# Fitting a nanobody to a ModE family regulator

How does a binder grip a surface where greasy side chains sit among charges of both signs? Covering nonpolar groups is usually favorable, but covering charged ones costs them their water. This is the problem posed by a mostly helical site on a ModE family transcriptional regulator from a Thermoprotei archaeon.

The target sequence, which may be one domain of the protein: MHVNLIVKYKVWFESEKGDFVLGPGGIELLKAIHETGSIRKACEKCGWSYKRALNYLNSLEETLGTKITVRKRGGRRGGGTVLTDEALRLVNVYSEVCRKIEEGIHEVKFKNIRGSGSHHSGESEPHRFTHL

The starting nanobody: QVQLVESGGGLVQTGDSLRLSCAASGRTSIIGVMGWFRQAPGKERELVAAIAVFSGSTYYADFAKGRFTISRDNAKNMLYLRMSSLKPEDTAVYYCAAAPFIDGLSKPSGYDYWGQGTQVTVSS

Modelled complex:
């Protein structure tokens, strides 16, 4: 055939009850908060409204039972926002999972597809994304 | 707010082993990845190995695979690099580095904190 195929994937966290918790959009927001020190600047980078970001972060904190951001008191420079240690851990876990998936994808590409892919009914899962 | 101090460098002969150490201090709770980089004269700084603090997963440059081992003692905030089967090509200043996230872990620009380096010289 004449089409080269590229494997794509998505990763997100759910609670044990199956409720959405944190996905690619939220991870990018958290990284942007870390990089800029500001929720407002992070929203500008990620295309979020400030209100949506605050609601998202509050919901995340409630679901996880821990703080995700902490306000840094400002002096002459004004205040800011930093990620908590738990938030940093979440972002790092997410990134490492993605890296391992990429490694697995590359391994299949190098080994030729001929031996892959059974369509046994015990595989495959449609994951539904209801949130970012 | 994170300080890194390397030690253990020196002059060795081809085929020898050497263990580098890096002590981390300060606000170490924010570190998500630590790594070793090296820089030979006239060359760019390059990744040797990195370790993800949370999972302990390790990453190696091709030249390091099978010869070098990165490890970390979380309780002591120590990073190690055991180098074996050393070659003259391994002669460089070795730097300890740290960052909050593993994004860009193979590039110097992905790391926020650096030590001053320790010289490793491998003679023929």
């Amino acid at each position: 055939m004449h089409v080269n195929l590229i494997v794509k994937y998505k990763v997100w966290f759910e609670s044990e009850k199956g409720d959405f918790v944190l996905g690619p959009g939220g991870i990018e927001l958290l990284k942007a908060i870390h990089e800029t020190g500001s929720i407002r600047k992070a929203c500008e980078k990620c295309g979020w409204s400030y209100k949506r970001a605050l609601n998202y972060l509050n919901s995340l904190e409630e679901t996880l039972g821990t703080k995700i951001t902490v306000r840094k008191r400002g002096g002459r420079r004004g205040g800011g926002t930093v990620l908590t240690d738990e938030a940093l851990r979440l972002v790092n876990v997410y990134s490492e999972v993605c890296r391992k998936i990429e490694e697995g994808i590359h391994e299949v590409k190098f080994k030729n597809i001929r031996g892959s892919g059974s369509h046994h009914s015990g595989e495959s899962e449609p994951h539904r994304f209801t949130h970012l | 707010q994170v300080q890194l101090v390397e030690s253990g460098g020196g002059l060795v002969q081809t085929g020898d082993s050497l263990r580098l150490s890096c002590a981390a201090s300060g606000r170490t709770s924010i570190i998500g990845v630590m790594g070793w980089f090296r820089q030979a004269p006239g060359k760019e700084r390059e990744l040797v190995a990195a370790i993800a603090v949370f999972s302990g997963s390790t990453y190696y440059a091709d030249f390091a695979k099978g010869r070098f081992t990165i490890s970390r003692d979380n309780a002591k905030n120590m990073l190690y690099l055991r180098m074996s089967s050393l070659k003259p090509e391994d002669t460089a200043v070795y730097y300890c580095a740290a960052a909050p996230f593993i994004d860009g872990l193979s590039k110097p620009s992905g790391y926020d904190y650096w030590g001053q380096g320790t010289q490793v010289t491998v003679s023929s």

Numbering runs sequentially along each chain and follows no antibody scheme. All structures and binding effects here are model predictions, and experiments might show something different.

The nanobody starts with all three binding loops engaged. CDR1 meets the target's Asp85 and Leu88, while CDR2 reaches its Arg89, Glu96, Arg99 and Lys100. CDR3 covers a patch around target His34, Leu88 and Val91, with polar contacts nearby. Each mutant is made from and compared with the best design so far, called the reference. Mutations are always in the nanobody.

1. Ser57 to Tyr, in CDR2, is predicted to improve binding greatly. Serine hydrogen-bonds to the target's Glu96 and Lys100, whereas tyrosine bonds to its Arg99 and rests against Glu103. The longer reach may suit these long, charged side chains. Other contacts rearrange too: binder Arg27 gains a salt bridge to target Asp85, for example, while binder Ile30 leaves target Leu88. This mutant becomes the reference.

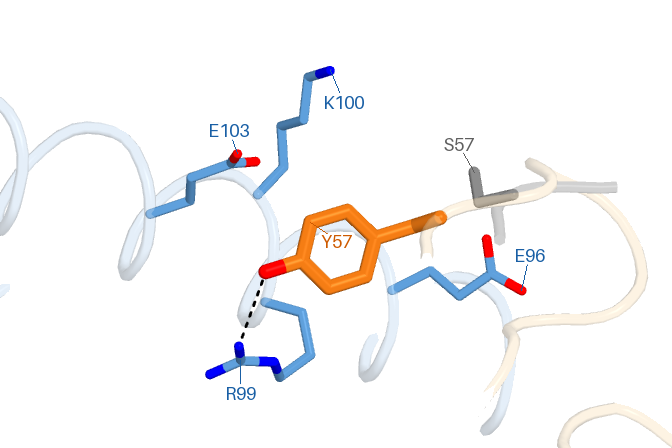
Ser57 to Tyr, with the old side chain gray, the new one orange, and target Glu96, Arg99, Lys100 and Glu103 blue. Dashes in these pictures mark polar contacts in a single prediction; the text goes by what most predictions agree on, which may be fewer bonds.

2. With Arg27 to Tyr, in CDR1, predicted affinity decreases sharply. Arginine pairs with the target's Asp85, and a neutral ring cannot replace that salt bridge. The missing charge is a plausible cause, but the mutant cannot be placed reliably on the target, so its contacts are unknown. Arg27 stays.

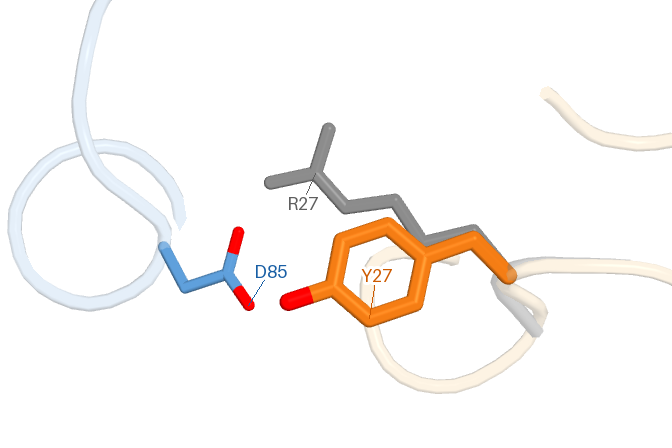
Arg27 to Tyr near target Asp85, with the mutant laid onto the reference pose.

3. Ala52 to Val, in CDR2, is predicted to impair binding severely. Both residues only graze the target's Glu96, and binder Ile30 even regains its contact with target Leu88. The contacts do not explain the loss, and alanine is kept.

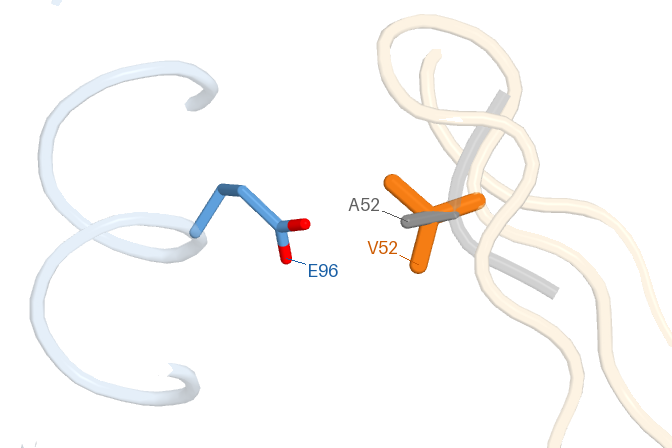
Ala52 to Val beside target Glu96.

4. Changing Phe54 to Arg, also in CDR2, brings a large decrease in predicted affinity. The phenylalanine lightly brushes the target's Asn92 and Glu96. Arginine finds a contact with target Val93 but puts its positive charge near target Arg89. Repulsion probably outweighs the added packing, and the reference is unchanged.

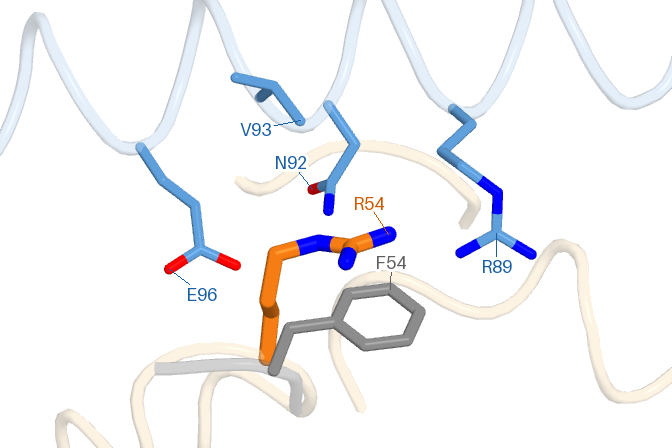
Phe54 to Arg among target Arg89, Asn92, Val93 and Glu96.

5. Phe101 to Leu, in CDR3, is predicted to impair binding. The ring lies against the target's Lys31, His34, Leu88, Val91 and Asn92, and leucine keeps only His34, Leu88 and Val91. Hydrogen bonds are both gained and lost elsewhere. Leucine is suitably nonpolar, but it seems to fill this patch less completely than a broad, flat ring. Phe101 remains.

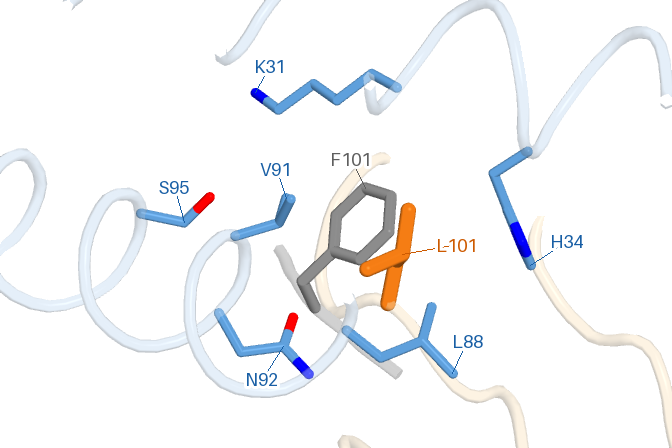
Phe101 to Leu with target Lys31, His34, Leu88, Val91, Asn92 and Ser95.

6. Trimming the neighboring Ile102 to Val decreases predicted affinity steeply. The residue loses its backbone hydrogen bond to the target's Ser95 and is left just skimming target Arg99, which also loses its bond to binder Tyr57. Valine has the same backbone groups as isoleucine, so the shorter side chain may change how the loop sits. The mutation is dropped.

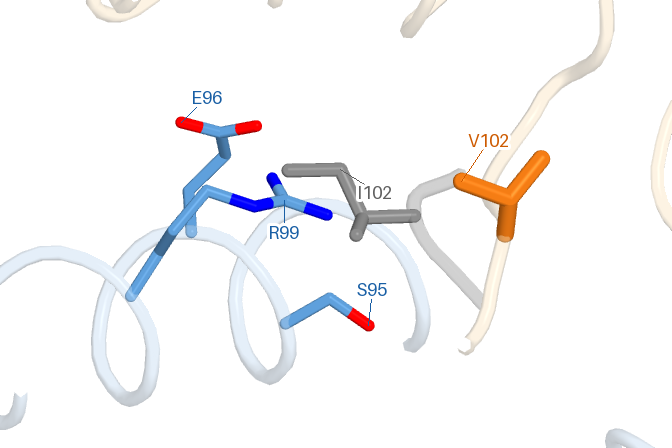
Ile102 to Val near target Ser95, Glu96 and Arg99.

7. Gly32 to Trp in CDR1 and Ala99 to Gly in CDR3 are together predicted to improve binding. Gly32 hardly reaches the target, but tryptophan spreads across its Leu88, Arg89 and Asn92. Binder position 99 makes no lasting contact in either form. Among other shifts, binder Ser29 and Ile30 recover their starting contacts, while Tyr57 loses its hydrogen bond to target Arg99. The new packing is an appealing explanation, though this mutant cannot separate the two mutations. Both enter the reference.

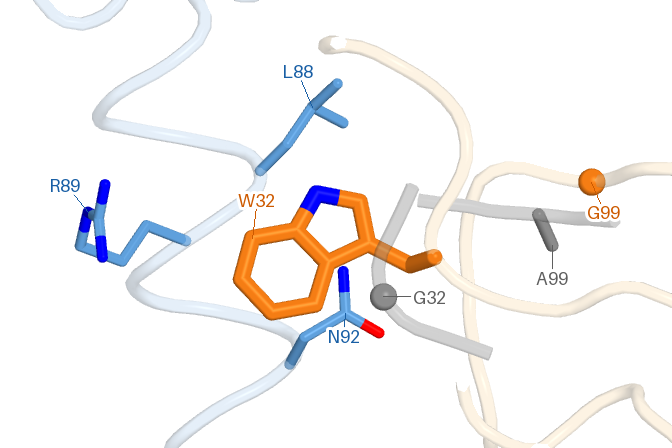
Gly32 to Trp and Ala99 to Gly, with target Leu88, Arg89 and Asn92.

8. Tyr59 to Trp, in CDR2, leaves predicted affinity about the same. In the reference, the tyrosine has no stable contact with the target, and the larger indole ring reaches target Arg99. Aromatic rings often pair well with arginine, but an added contact need not bring a net gain. Tyr59 is retained.

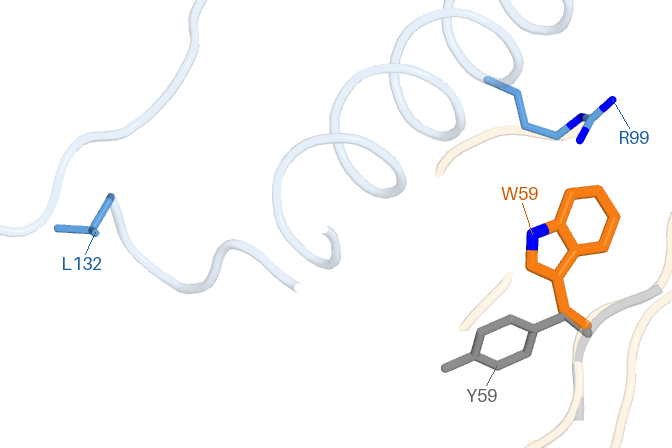
Tyr59 to Trp with target Arg99 and Leu132.

9. Phe101 to Tyr is predicted to impair binding greatly. The reference ring nestles among the target's Lys31, His34, Leu88 and Val91, and tyrosine adds only a hydroxyl. That group may lack room, or a partner to replace the water it gives up. With no dependable structure for the mutant complex, this remains an inference. Phenylalanine stays.

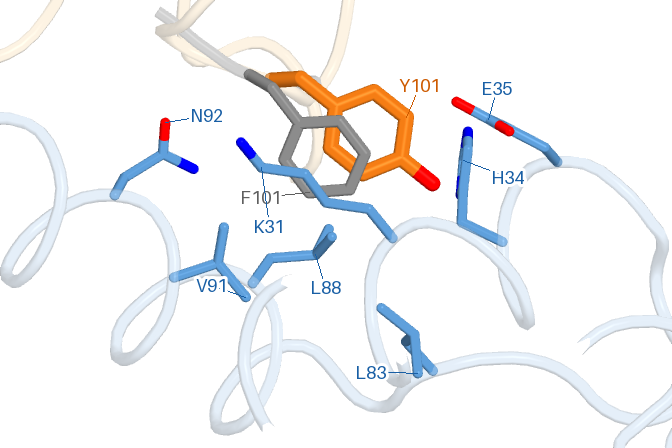
Phe101 to Tyr laid onto the reference pose, with target Lys31, His34, Glu35, Leu83, Leu88, Val91 and Asn92.

10. When Tyr57 to Asp is combined with Ile102 to Asp, predicted affinity decreases sharply. In the reference, Tyr57 leans on target Arg99, while Ile102 lies against target Ser95 and Glu96 and bonds through its backbone to target Asn92. How the mutant would sit is uncertain. Short, charged side chains could forfeit that packing, and Asp102 might repel Glu96, but the blame cannot be divided. Neither mutation is kept.

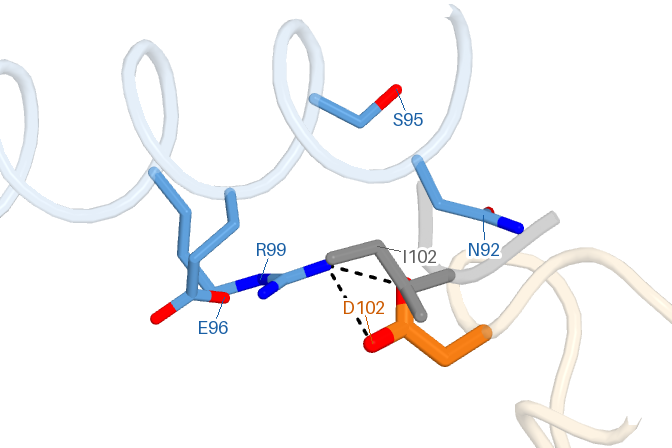
Ile102 to Asp with target Asn92, Ser95, Glu96 and Arg99.

11. Ser55 to Tyr, in CDR2, increases predicted affinity. Serine's hydrogen bond to the target's Glu96 gives way to packing against the same residue, and binder Pro100 regains contact with target Leu88. Glutamate has a short hydrocarbon stem as well as a charged tip, and covering it may be worth more than a hydrogen bond that water can also supply. Tyr55 joins the reference.

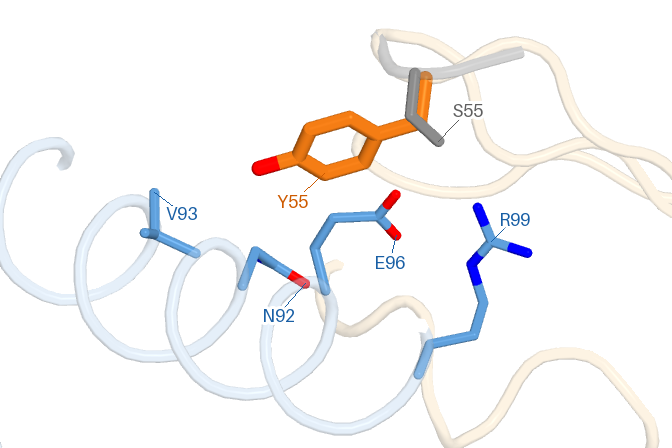
Ser55 to Tyr with target Asn92, Val93, Glu96 and Arg99.

12. Ser29 to Pro in CDR1, paired with Asp103 to Gly in CDR3, is predicted to impair binding severely. Ser29's hydrogen bond to target Asp85 and Asp103's salt bridge to target Lys31 both vanish, and neither replacement holds a contact. The nanobody shifts, so that its Arg27 leaves Asp85 and its Ile30 and Trp32 leave target Leu88. One or both original residues may help fix the orientation. The reference stands.

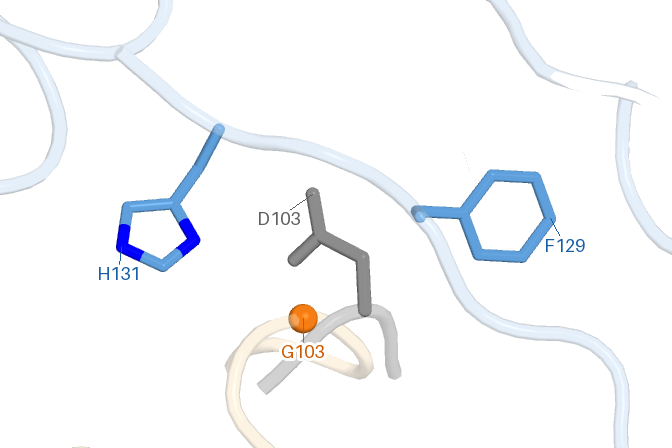
Asp103 to Gly with target Phe129 and His131, showing the old binder laid onto the new pose.

13. Tyr59 to Trp, now in the presence of Tyr55, again makes little difference to predicted affinity. This time neither ring keeps a contact with the target, although binder Ile102 gains packing against target Asn92. Position 59 appears peripheral, and it remains tyrosine.

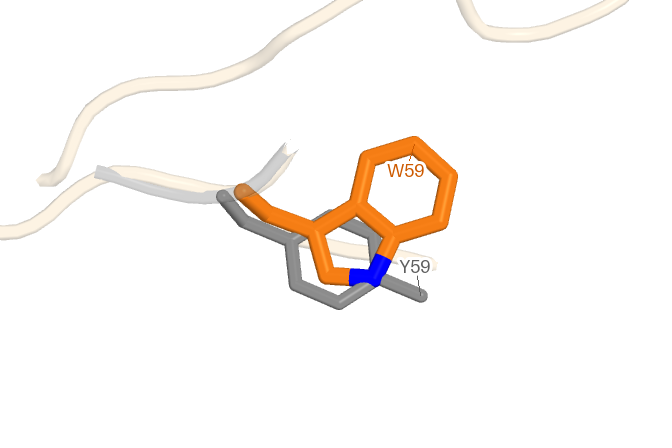
Tyr59 to Trp, with no target residue near enough to draw.

14. Reverting Trp32 to Gly causes a large decrease in predicted affinity. Glycine gives up the packing on the target's Leu88 and Arg89 and scarcely meets its Asn92. Binder Ala52 and Phe54 pick up contacts, but Pro100, Ile102 and Asp112 in CDR3 lose some. Because binder Gly99 is still present, this mutant isolates the tryptophan, which seems to support CDR3 as well as covering the target helix. Trp32 stays.

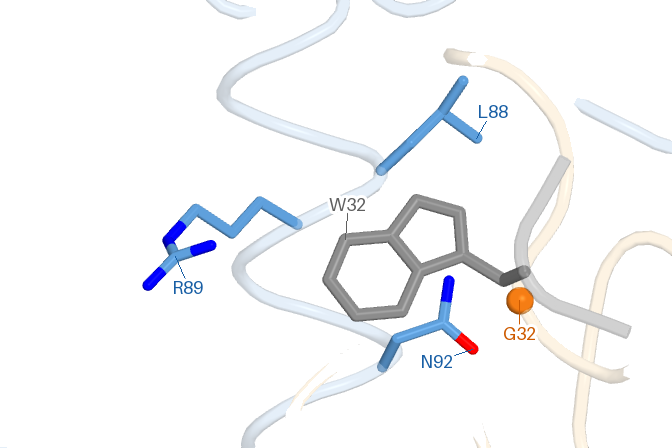
Trp32 to Gly with target Leu88, Arg89 and Asn92.

15. Ile102 to Glu is predicted to impair binding. The backbone hydrogen bond to target Asn92 survives, but packing on target Ser95 and Glu96 is lost, and the new carboxylate sits near Glu96's negative charge. Repulsion probably contributes. Since neutral valine also fares poorly here, shape seems to matter too. Isoleucine is retained.

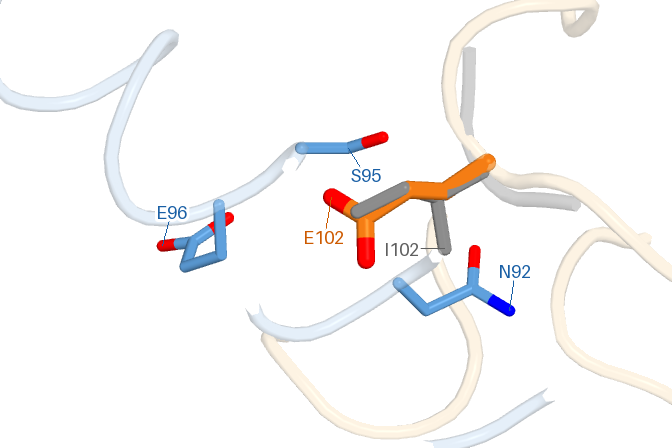
Ile102 to Glu with target Asn92, Ser95 and Glu96.

The best design overall is mutant 11, which carries Gly32 to Trp, Ser55 to Tyr, Ser57 to Tyr and Ala99 to Gly. Its predicted binding is far better than that of the starting nanobody, and its interface is modelled with confidence.

Its sequence: QVQLVESGGGLVQTGDSLRLSCAASGRTSIIWVMGWFRQAPGKERELVAAIAVFYGYTYYADFAKGRFTISRDNAKNMLYLRMSSLKPEDTAVYYCAAGPFIDGLSKPSGYDYWGQGTQVTVSS

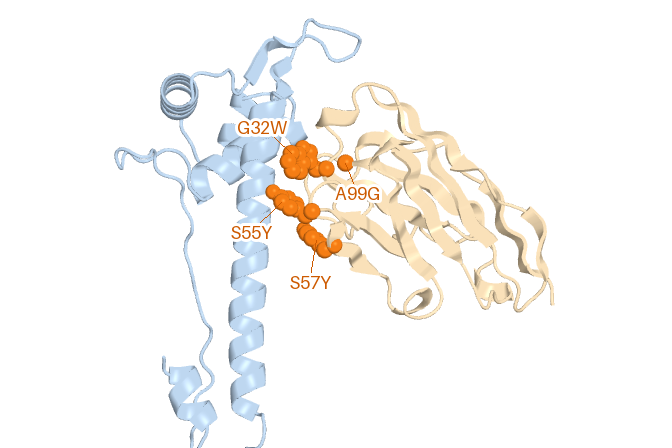
The final complex, with the target pale blue, the nanobody pale orange and side chains that differ from the start as orange spheres.

Against this target, the predictions favor aromatic side chains laid over the helical surface: binder Trp32 across target Leu88, Arg89 and Asn92, binder Tyr55 on target Glu96, and binder Tyr57 on target Arg99. In CDR3 they favor Phe101 on the target's His34, Leu88 and Val91 patch, and Ile102 against its Ser95 and Glu96. Even close substitutes lower predicted affinity at these two positions. Binder position 59 accepts either tyrosine or tryptophan, and the separate contribution of Gly99 is unknown.

Around this packing, the favored design keeps matching polar partners: binder Arg27 and Ser29 for target Asp85, binder Asp103 for target Lys31, and binder Asp112 for target His34. Of these, only Arg27 is tested alone. The predictions argue against stripping such partners away, enlarging binder Ala52 to valine, or placing a positive charge beside the target's Arg89 or a negative one beside its Glu96.